# Mutating a minibinder against a bacterial pyrophosphokinase

The surface this binder covers has two main parts: the exposed edge of a β-strand, and a neighbouring helical face where aromatic and aliphatic side chains lie among charged ones. It belongs to 2-amino-4-hydroxy-6-hydroxymethyldihydropteridine pyrophosphokinase from a Gammaproteobacteria bacterium.

Target sequence: MNQVYLGIGSNKNHPYFRINTVLKQINRIKTTSIIKRSSLYATKPLGPQAQPDFINSVIEIKTNLSPMELLYELQHLEKLHNRKKTKRWGPRSMDIDILIYNKLIMNTDKLVIPHPGLKYRDFVLLPLYEITSYGYEIPKYGKIMNLIKNL

The 63-residue binder lays a short strand along that edge, then continues through a loop into two helices.

Starting sequence: MERESPDSVGAGTPPELIRRYLKAEAELERKTEGVSREEYDRLFNEFDDRIAEINEQWKKENQ

Modelled complex:
């Protein structure tokens, strides 16, 4: 079984339902199960009754899928949730990123692991820190606490 | 950013809309047991349309 961290983001109508649904779908991927979930990290709503613009979380999964097999399955889920795009650069309902896969360092046209967003994005680093052990070291990028200090 | 429970459904979401979502989700799970990927995708699209309706109802009720 491989240890993997996924970044999950939703930025469309009722992102809470979308995140709940996609987590169940991820748990149904063959040989794959969710081990840990971070809190949901939500942007401030623009008004008292408004939904947040974005919700992000990080999950730990275990899987027997290779990085490319896992990418294929996750891209399929993204396509399902993003089918009704209104603009080329319009909001996506669901983003699912492979952040870390074991200790693998991989840089191809199709897949970069560890995910480059880990260097600077608080909406990835903070939830990842929440569910990792003290002193966790991200392959290539070093200790997560050092990355958080530079936010 | 605000930290919320992993199980949060968002402050102010009406219980009726949560119930409609859970009903639709359970129906999707039942209908998709053992189906091909192509059949799953078609049924998911119907489910997604239902979720969009739930969200539009909530927006109207909060205007």
């Amino acid at each position: 079984m491989n240890q993997v961290y996924l970044g999950i983001g939703s930025n469309k109508n009722h992102p809470y339902f979308r995140i709940n649904t996609v987590l169940k779908q991820i748990n149904r991927i063959k040989t794959t199960s969710i081990i840990k979930r971070s809190s949901l990290y939500a942007t401030k709503p623009l008004g008292p009754q408004a939904q947040p613009d974005f919700i992000n979380s990080v999950i730990e999964i275990k899987t027997n899928l290779s990085p490319m097999e896992l990418l294929y399955e996750l891209q399929h889920l993204e396509k399902l949730h993003n089918r009704k795009k209104t603009k080329r650069w319009g909001p996506r309902s669901m983003d699912i990123d492979i952040l870390i896969y074991n200790k693998l360092i991989m840089n191809t046209d199709k897949l970069v692991i560890p995910h480059p967003g880990l260097k600077y994005r608080d909406f990835v680093l903070l939830p990842l820190y929440e569910i990792t052990s003290y002193g966790y070291e991200i392959p290539k990028y070093g200790k997560i606490m050092n990355l958080i200090k530079n936010l | 950013m605000e930290r919320e429970s992993p199980d949060s459904v968002g402050a102010g979401t009406p219980p009726e809309l949560i119930r409609r979502y859970l009903k639709a989700e359970a129906e999707l799970e039942r209908k998709t047991e053992g189906v091909s990927r192509e059949e799953y995708d078609r049924l998911f699209n119907e489910f997604d349309d239902r979720i969009a309706e739930i969200n539009e109802q909530w927006k109207k009720e909060n205007q």

All structures here, and all judgments of stronger, weaker or unchanged binding, are computed rather than measured. Each mutant is built from and compared with the working design, the best one so far.

## 1. Alanine 11 to proline, asparagine 55 to aspartate

This mutant shows better predicted binding. In the binder's loop, Ala11 has no steady partner, whereas Pro11 rests against target Tyr16. In the second helix, Asp55 keeps its predecessor's packing against target His14 and adds a hydrogen bond. Proline suits aromatic faces and carboxylates are good acceptors, so either may help. Both are carried forward.

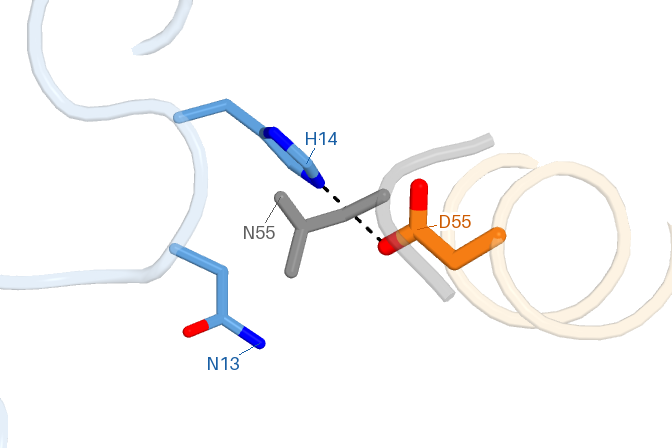
Asparagine 55 (gray) to aspartate (orange), with target Asn13 and His14 (blue). In every panel, a dashed line is a polar contact in that particular model; a bond that most other predictions lack is treated as absent in the text.

## 2. Proline 11 to tyrosine

The model says this mutation leaves the interface about as strong. Tyrosine takes over the packing against target Tyr16. Binder Val9 gains contacts with target Phe17 and Asn20, but binder Asp7 loses its salt bridge to target Arg37, so gains and losses may cancel. Pro11 stays.

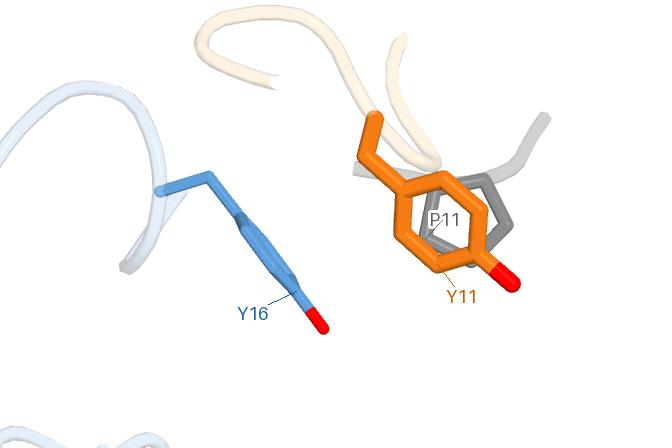
Proline 11 to tyrosine, beside target Tyr16.

## 3. Methionine 1 to glutamine, aspartate 7 to phenylalanine

After these mutations, a large loss of affinity is expected. Binder Met1 nestles among target Tyr41, Asp122, Phe123 and Leu126, a mostly hydrophobic patch, while Asp7 pairs with target Arg37. Neither replacement finds a steady partner, and the strand's backbone hydrogen bonds to target Leu40 and Ala42 disappear. One or both original residues probably help secure the strand.

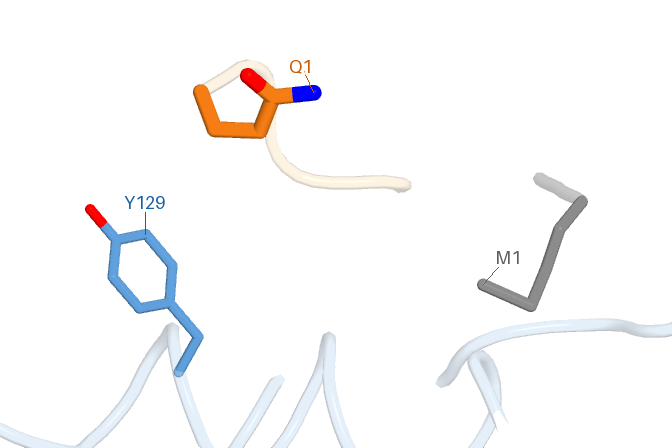
Methionine 1 to glutamine, with target Tyr129 and the old binder laid onto the new pose.

## 4. Serine 5 to leucine, phenylalanine 44 to glutamine

This mutant shows far poorer predicted binding. Binder Ser5 only grazes target Leu40, while Phe44, in the second helix, lies against target Leu80 and His81. Losing that ring is a plausible cause, but the mutant cannot be placed reliably on the target, and Leu5 may contribute.

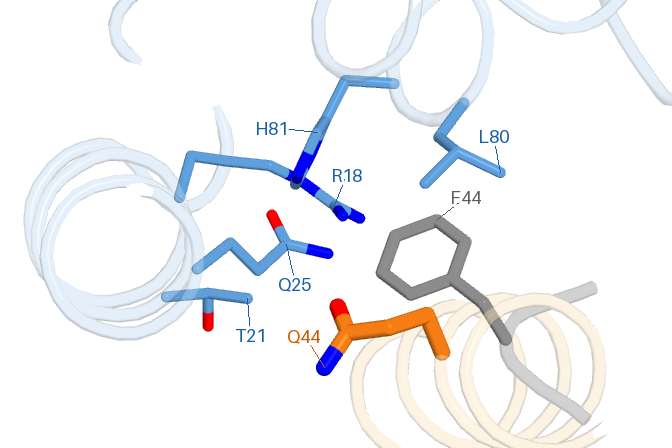
Phenylalanine 44 to glutamine, with target residues including Leu80 and His81.

## 5. Glutamate 4 to tyrosine

The model says this mutation strengthens the interface. Both residues pack against target Tyr16 and make the strand's backbone hydrogen bond to target Leu40, but tyrosine also reaches target Ala42. A ring probably covers this largely nonpolar spot better than a carboxylate. Tyr4 joins the working design.

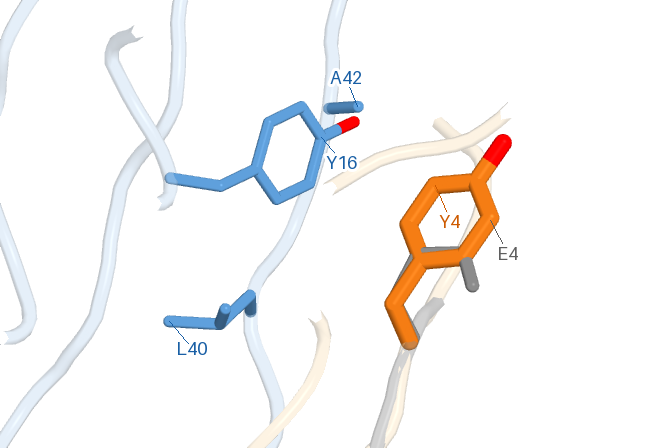
Glutamate 4 to tyrosine, with target Tyr16, Leu40 and Ala42.

## 6. Phenylalanine 44 to threonine, phenylalanine 47 to arginine

With both mutations, affinity is predicted to fall sharply. The second helix gives up two rings: Phe44 against target Leu80 and His81, and Phe47 against target Phe17. No dependable bound arrangement emerges. Small polar or charged side chains probably replace this hydrophobic packing poorly, though their effects cannot be separated.

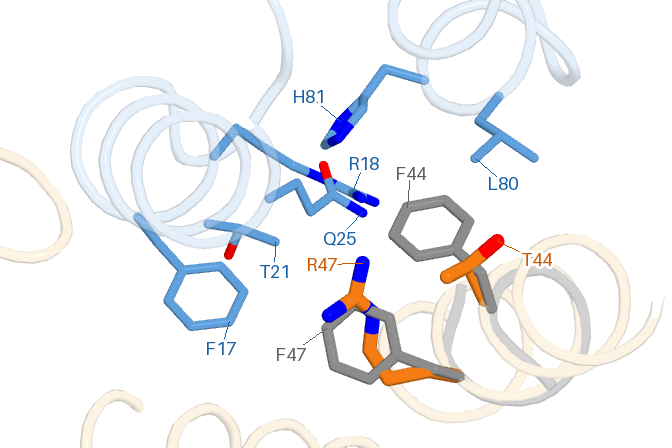
Phenylalanine 44 to threonine and phenylalanine 47 to arginine, laid onto the earlier pose near target Phe17, Leu80 and His81.

## 7. Tyrosine 4 to tryptophan, asparagine 45 to aspartate

This mutant shows much weaker computed binding. Binder Trp4 gains a hydrogen bond to target Tyr16 but loses target Ala42. In the second helix, Asp45 replaces asparagine's hydrogen bonds and packing with a salt bridge to target Arg83, while binder Asp49 loses its own bridge there. The carboxylates may compete, or the larger ring may fit less well.

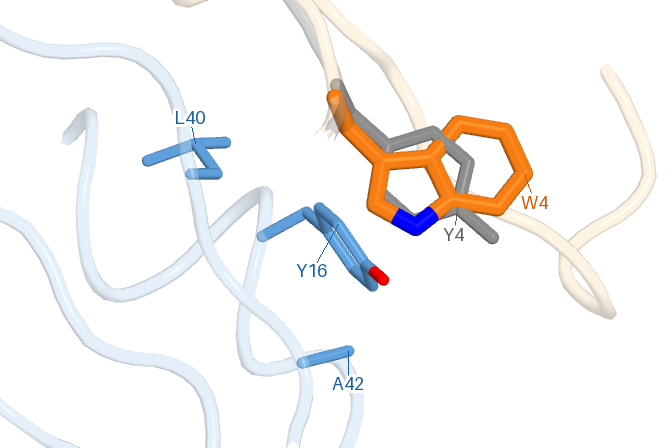
Tyrosine 4 to tryptophan, with target Tyr16, Leu40 and Ala42.

## 8. Phenylalanine 47 to tyrosine

The model says this mutation weakens the interface. Binder Phe47 sits against target Phe17, whereas tyrosine merely brushes it and Thr21. Binder Ile51 also loses contact with target Phe17. The added hydroxyl appears to disturb a hydrophobic cluster.

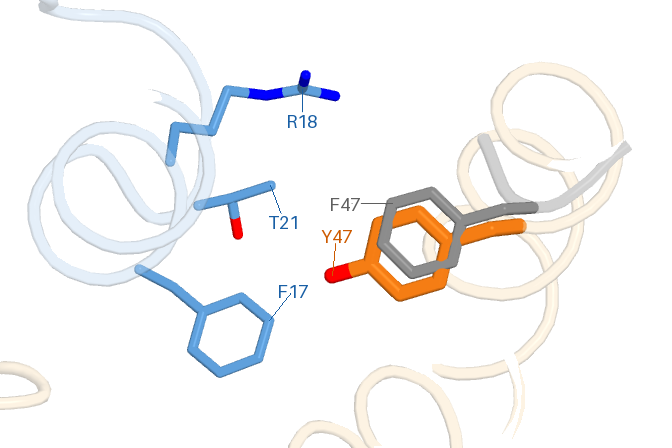
Phenylalanine 47 to tyrosine, with target Phe17, Arg18 and Thr21.

## 9. Glutamate 2 to leucine, tyrosine 21 to valine

After these mutations, predicted affinity roughly matches the working design's. Binder position 2 bonds to target Ala42 through its backbone, which leucine preserves. In the first helix, Val21 loses tyrosine's hydrogen bond to target His14 but still contacts His14 and Phe17, suggesting that the bond is dispensable. Neither mutation is kept.

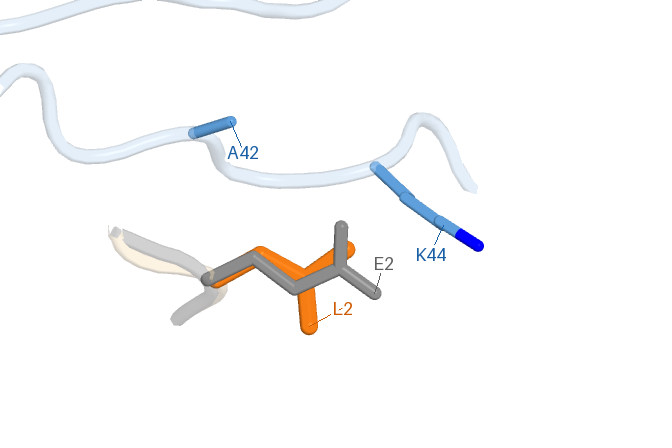
Glutamate 2 to leucine, with target Ala42 and Lys44.

## 10. Glutamate 2 to serine, tyrosine 40 to isoleucine

This mutant shows far poorer modelled binding. Binder Ser2 retains the backbone bond to target Ala42. In the second helix, Ile40 loses tyrosine's hydrogen bond to target Gln25 and most of its contact with target Leu80. The bridge from binder Asp49 to target Arg83 also goes. Either mutation could be responsible.

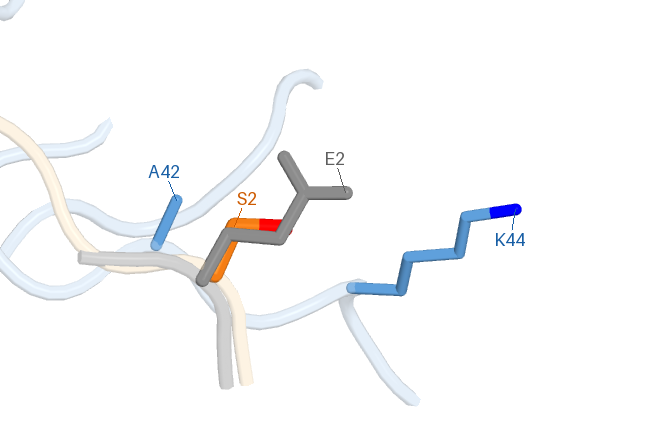
Glutamate 2 to serine, with target Ala42 and Lys44.

## 11. Proline 6 to glutamate, serine 8 to tryptophan

The model says this pair greatly weakens the interface. Binder Glu6 gains a salt bridge to target Arg37, but Asp7 loses its own, and proline's packing against target Ser39 disappears. Binder Trp8 leans on target Tyr16, which serine only skims. Lost rigidity or added bulk may unsettle the loop despite these new contacts.

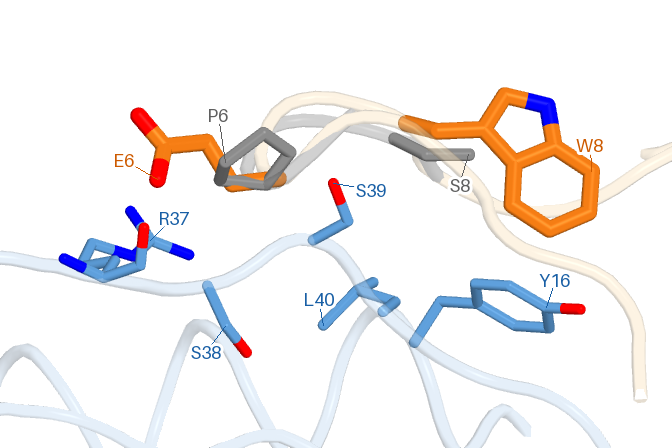
Proline 6 to glutamate and serine 8 to tryptophan, near target Tyr16, Arg37 and Ser39.

## 12. Tyrosine 4 to phenylalanine

After this mutation, affinity is expected to hold level. Phenylalanine makes the same contacts with target Tyr16, Leu40 and Ala42, suggesting that the ring supplies the benefit here without needing the hydroxyl. Tyr4 stays.

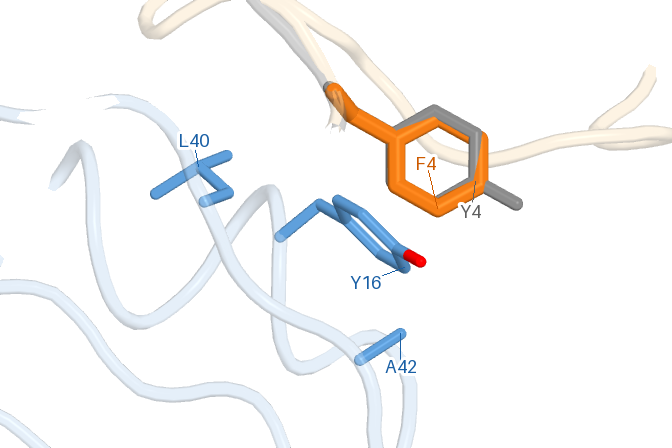
Tyrosine 4 to phenylalanine, with target Tyr16, Leu40 and Ala42.

## 13. Tyrosine 40 to asparagine

This mutant shows essentially unchanged predicted binding. Asparagine loses the bond to target Gln25 and scarcely reaches target Leu80, while binder Thr32 gains a hydrogen bond to target Arg28. Mutant 10 shares these changes, so they alone cannot explain its large decline. Tyr40 stays.

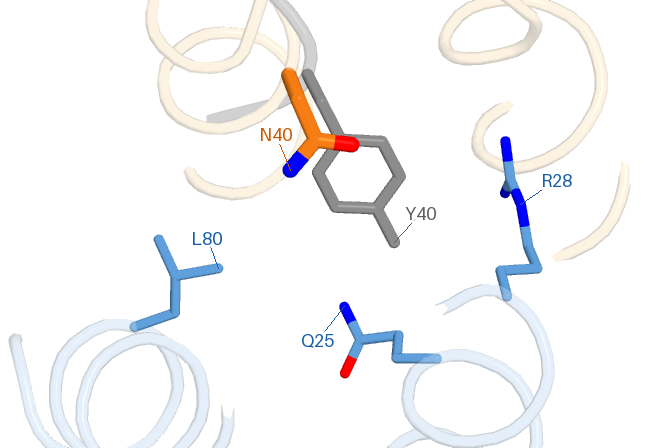
Tyrosine 40 to asparagine, with target Gln25, Arg28 and Leu80.

## 14. Aspartate 7 to proline

In the model, this mutation severely weakens the interface. The salt bridge to target Arg37 vanishes, as does binder Pro6's backbone hydrogen bond to it, and the new proline only grazes target Asn20. Both the missing charge and a constrained loop backbone may matter.

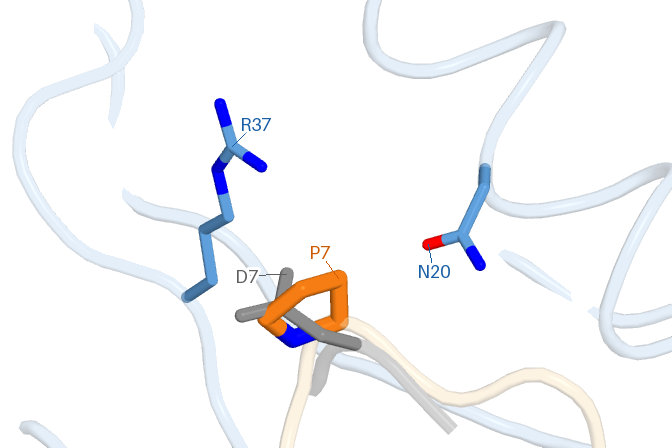
Aspartate 7 to proline, with target Asn20 and Arg37.

## 15. Serine 5 to glutamate, tyrosine 21 to aspartate

After these mutations, a steep drop in affinity is predicted. Binder Glu5 has no steady partner. Binder Asp21 trades the hydrogen bond to target His14 for bonds to the backbone of target Tyr16 and Phe17, while binder Tyr4 and Pro11 both lose contact with that Tyr16. The new bonds may come at the cost of shifting the binder.

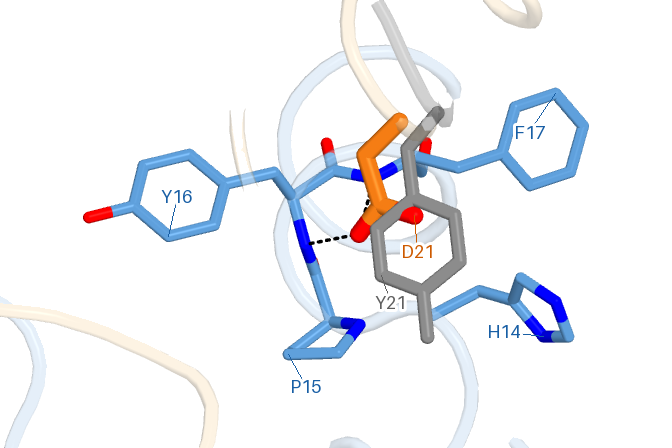
Tyrosine 21 to aspartate, near target His14, Tyr16 and Phe17, with the old binder laid onto the new pose.

## 16. Glutamate 2 to lysine, tyrosine 21 to leucine

This mutant shows better predicted binding. Binder Lys2 keeps the backbone bond to target Ala42, and Leu21 packs against target His14 and Phe17 without tyrosine's hydrogen bond. Binder Val9 gains a backbone bond to target Phe17 and packing against target Asn20. Leucine may fit better than tyrosine or valine, but lysine's share is unknown. Both are carried forward.

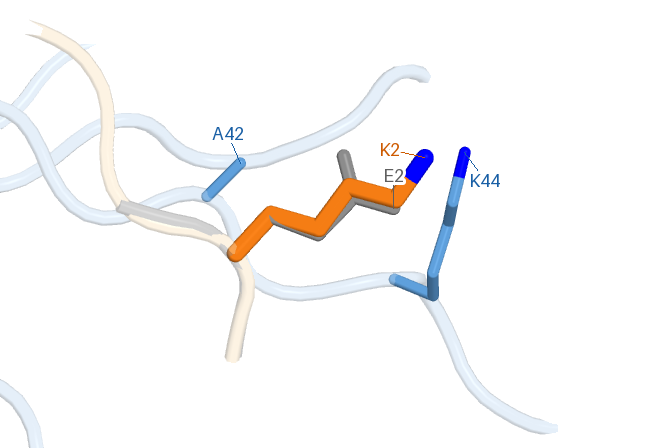
Glutamate 2 to lysine, with target Ala42 and Lys44.

## 17. Asparagine 45 to phenylalanine

The model says this mutation leaves the interface's strength about the same. Phenylalanine gives up the hydrogen bonds to target Arg83 but packs against both it and Leu80, apparently an even exchange. Asn45 stays.

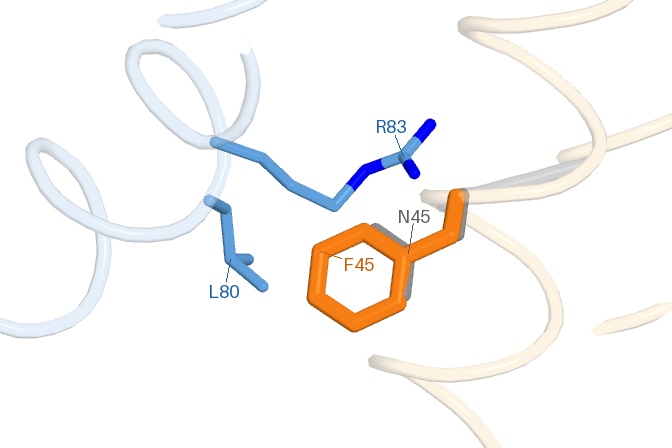
Asparagine 45 to phenylalanine, with target Leu80 and Arg83.

## What the target wants

The best design is mutant 16, predicted to bind far better than the start, with a confidently modelled interface. Its new residues are Lys2, Tyr4, Pro11, Leu21 and Asp55.

Final sequence: MKRYSPDSVGPGTPPELIRRLLKAEAELERKTEGVSREEYDRLFNEFDDRIAEIDEQWKKENQ

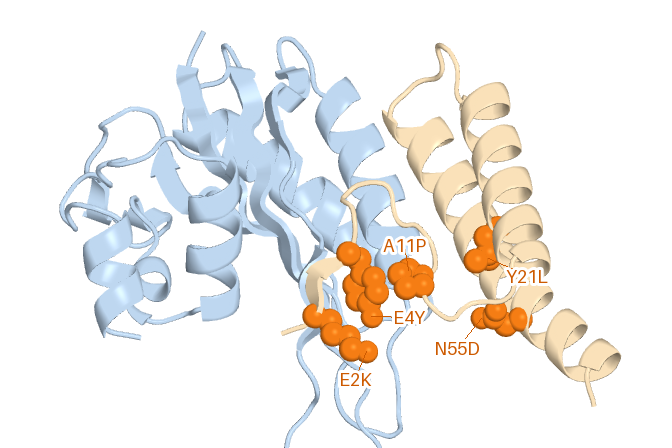
The final complex, with the target pale blue, the binder pale orange and mutated side chains as orange spheres.

Along the strand edge, the predictions favor backbone pairing from binder positions 2 and 4, hydrophobic Met1 near target Phe123, and acidic Asp7 facing target Arg37. Target Tyr16 is well served by tyrosine or phenylalanine at binder position 4 and proline or tyrosine at 11.

On the helical face, they favor binder Leu21 and Phe47 around target Phe17, and binder Phe44 against target Leu80 and His81. Binder aspartates 48 and 49 complement target Arg18, Arg83 and Lys84, while Asp55 bonds to target His14. Binder positions 40 and 45 tolerate asparagine and phenylalanine, respectively.

The predictions argue directly against proline at binder position 7 and a hydroxyl on Phe47. Less certainly, because the mutations come in pairs, they discourage polar replacements at 1, 44 and 47, aspartate at 21, and remodelling the loop at 6 and 8.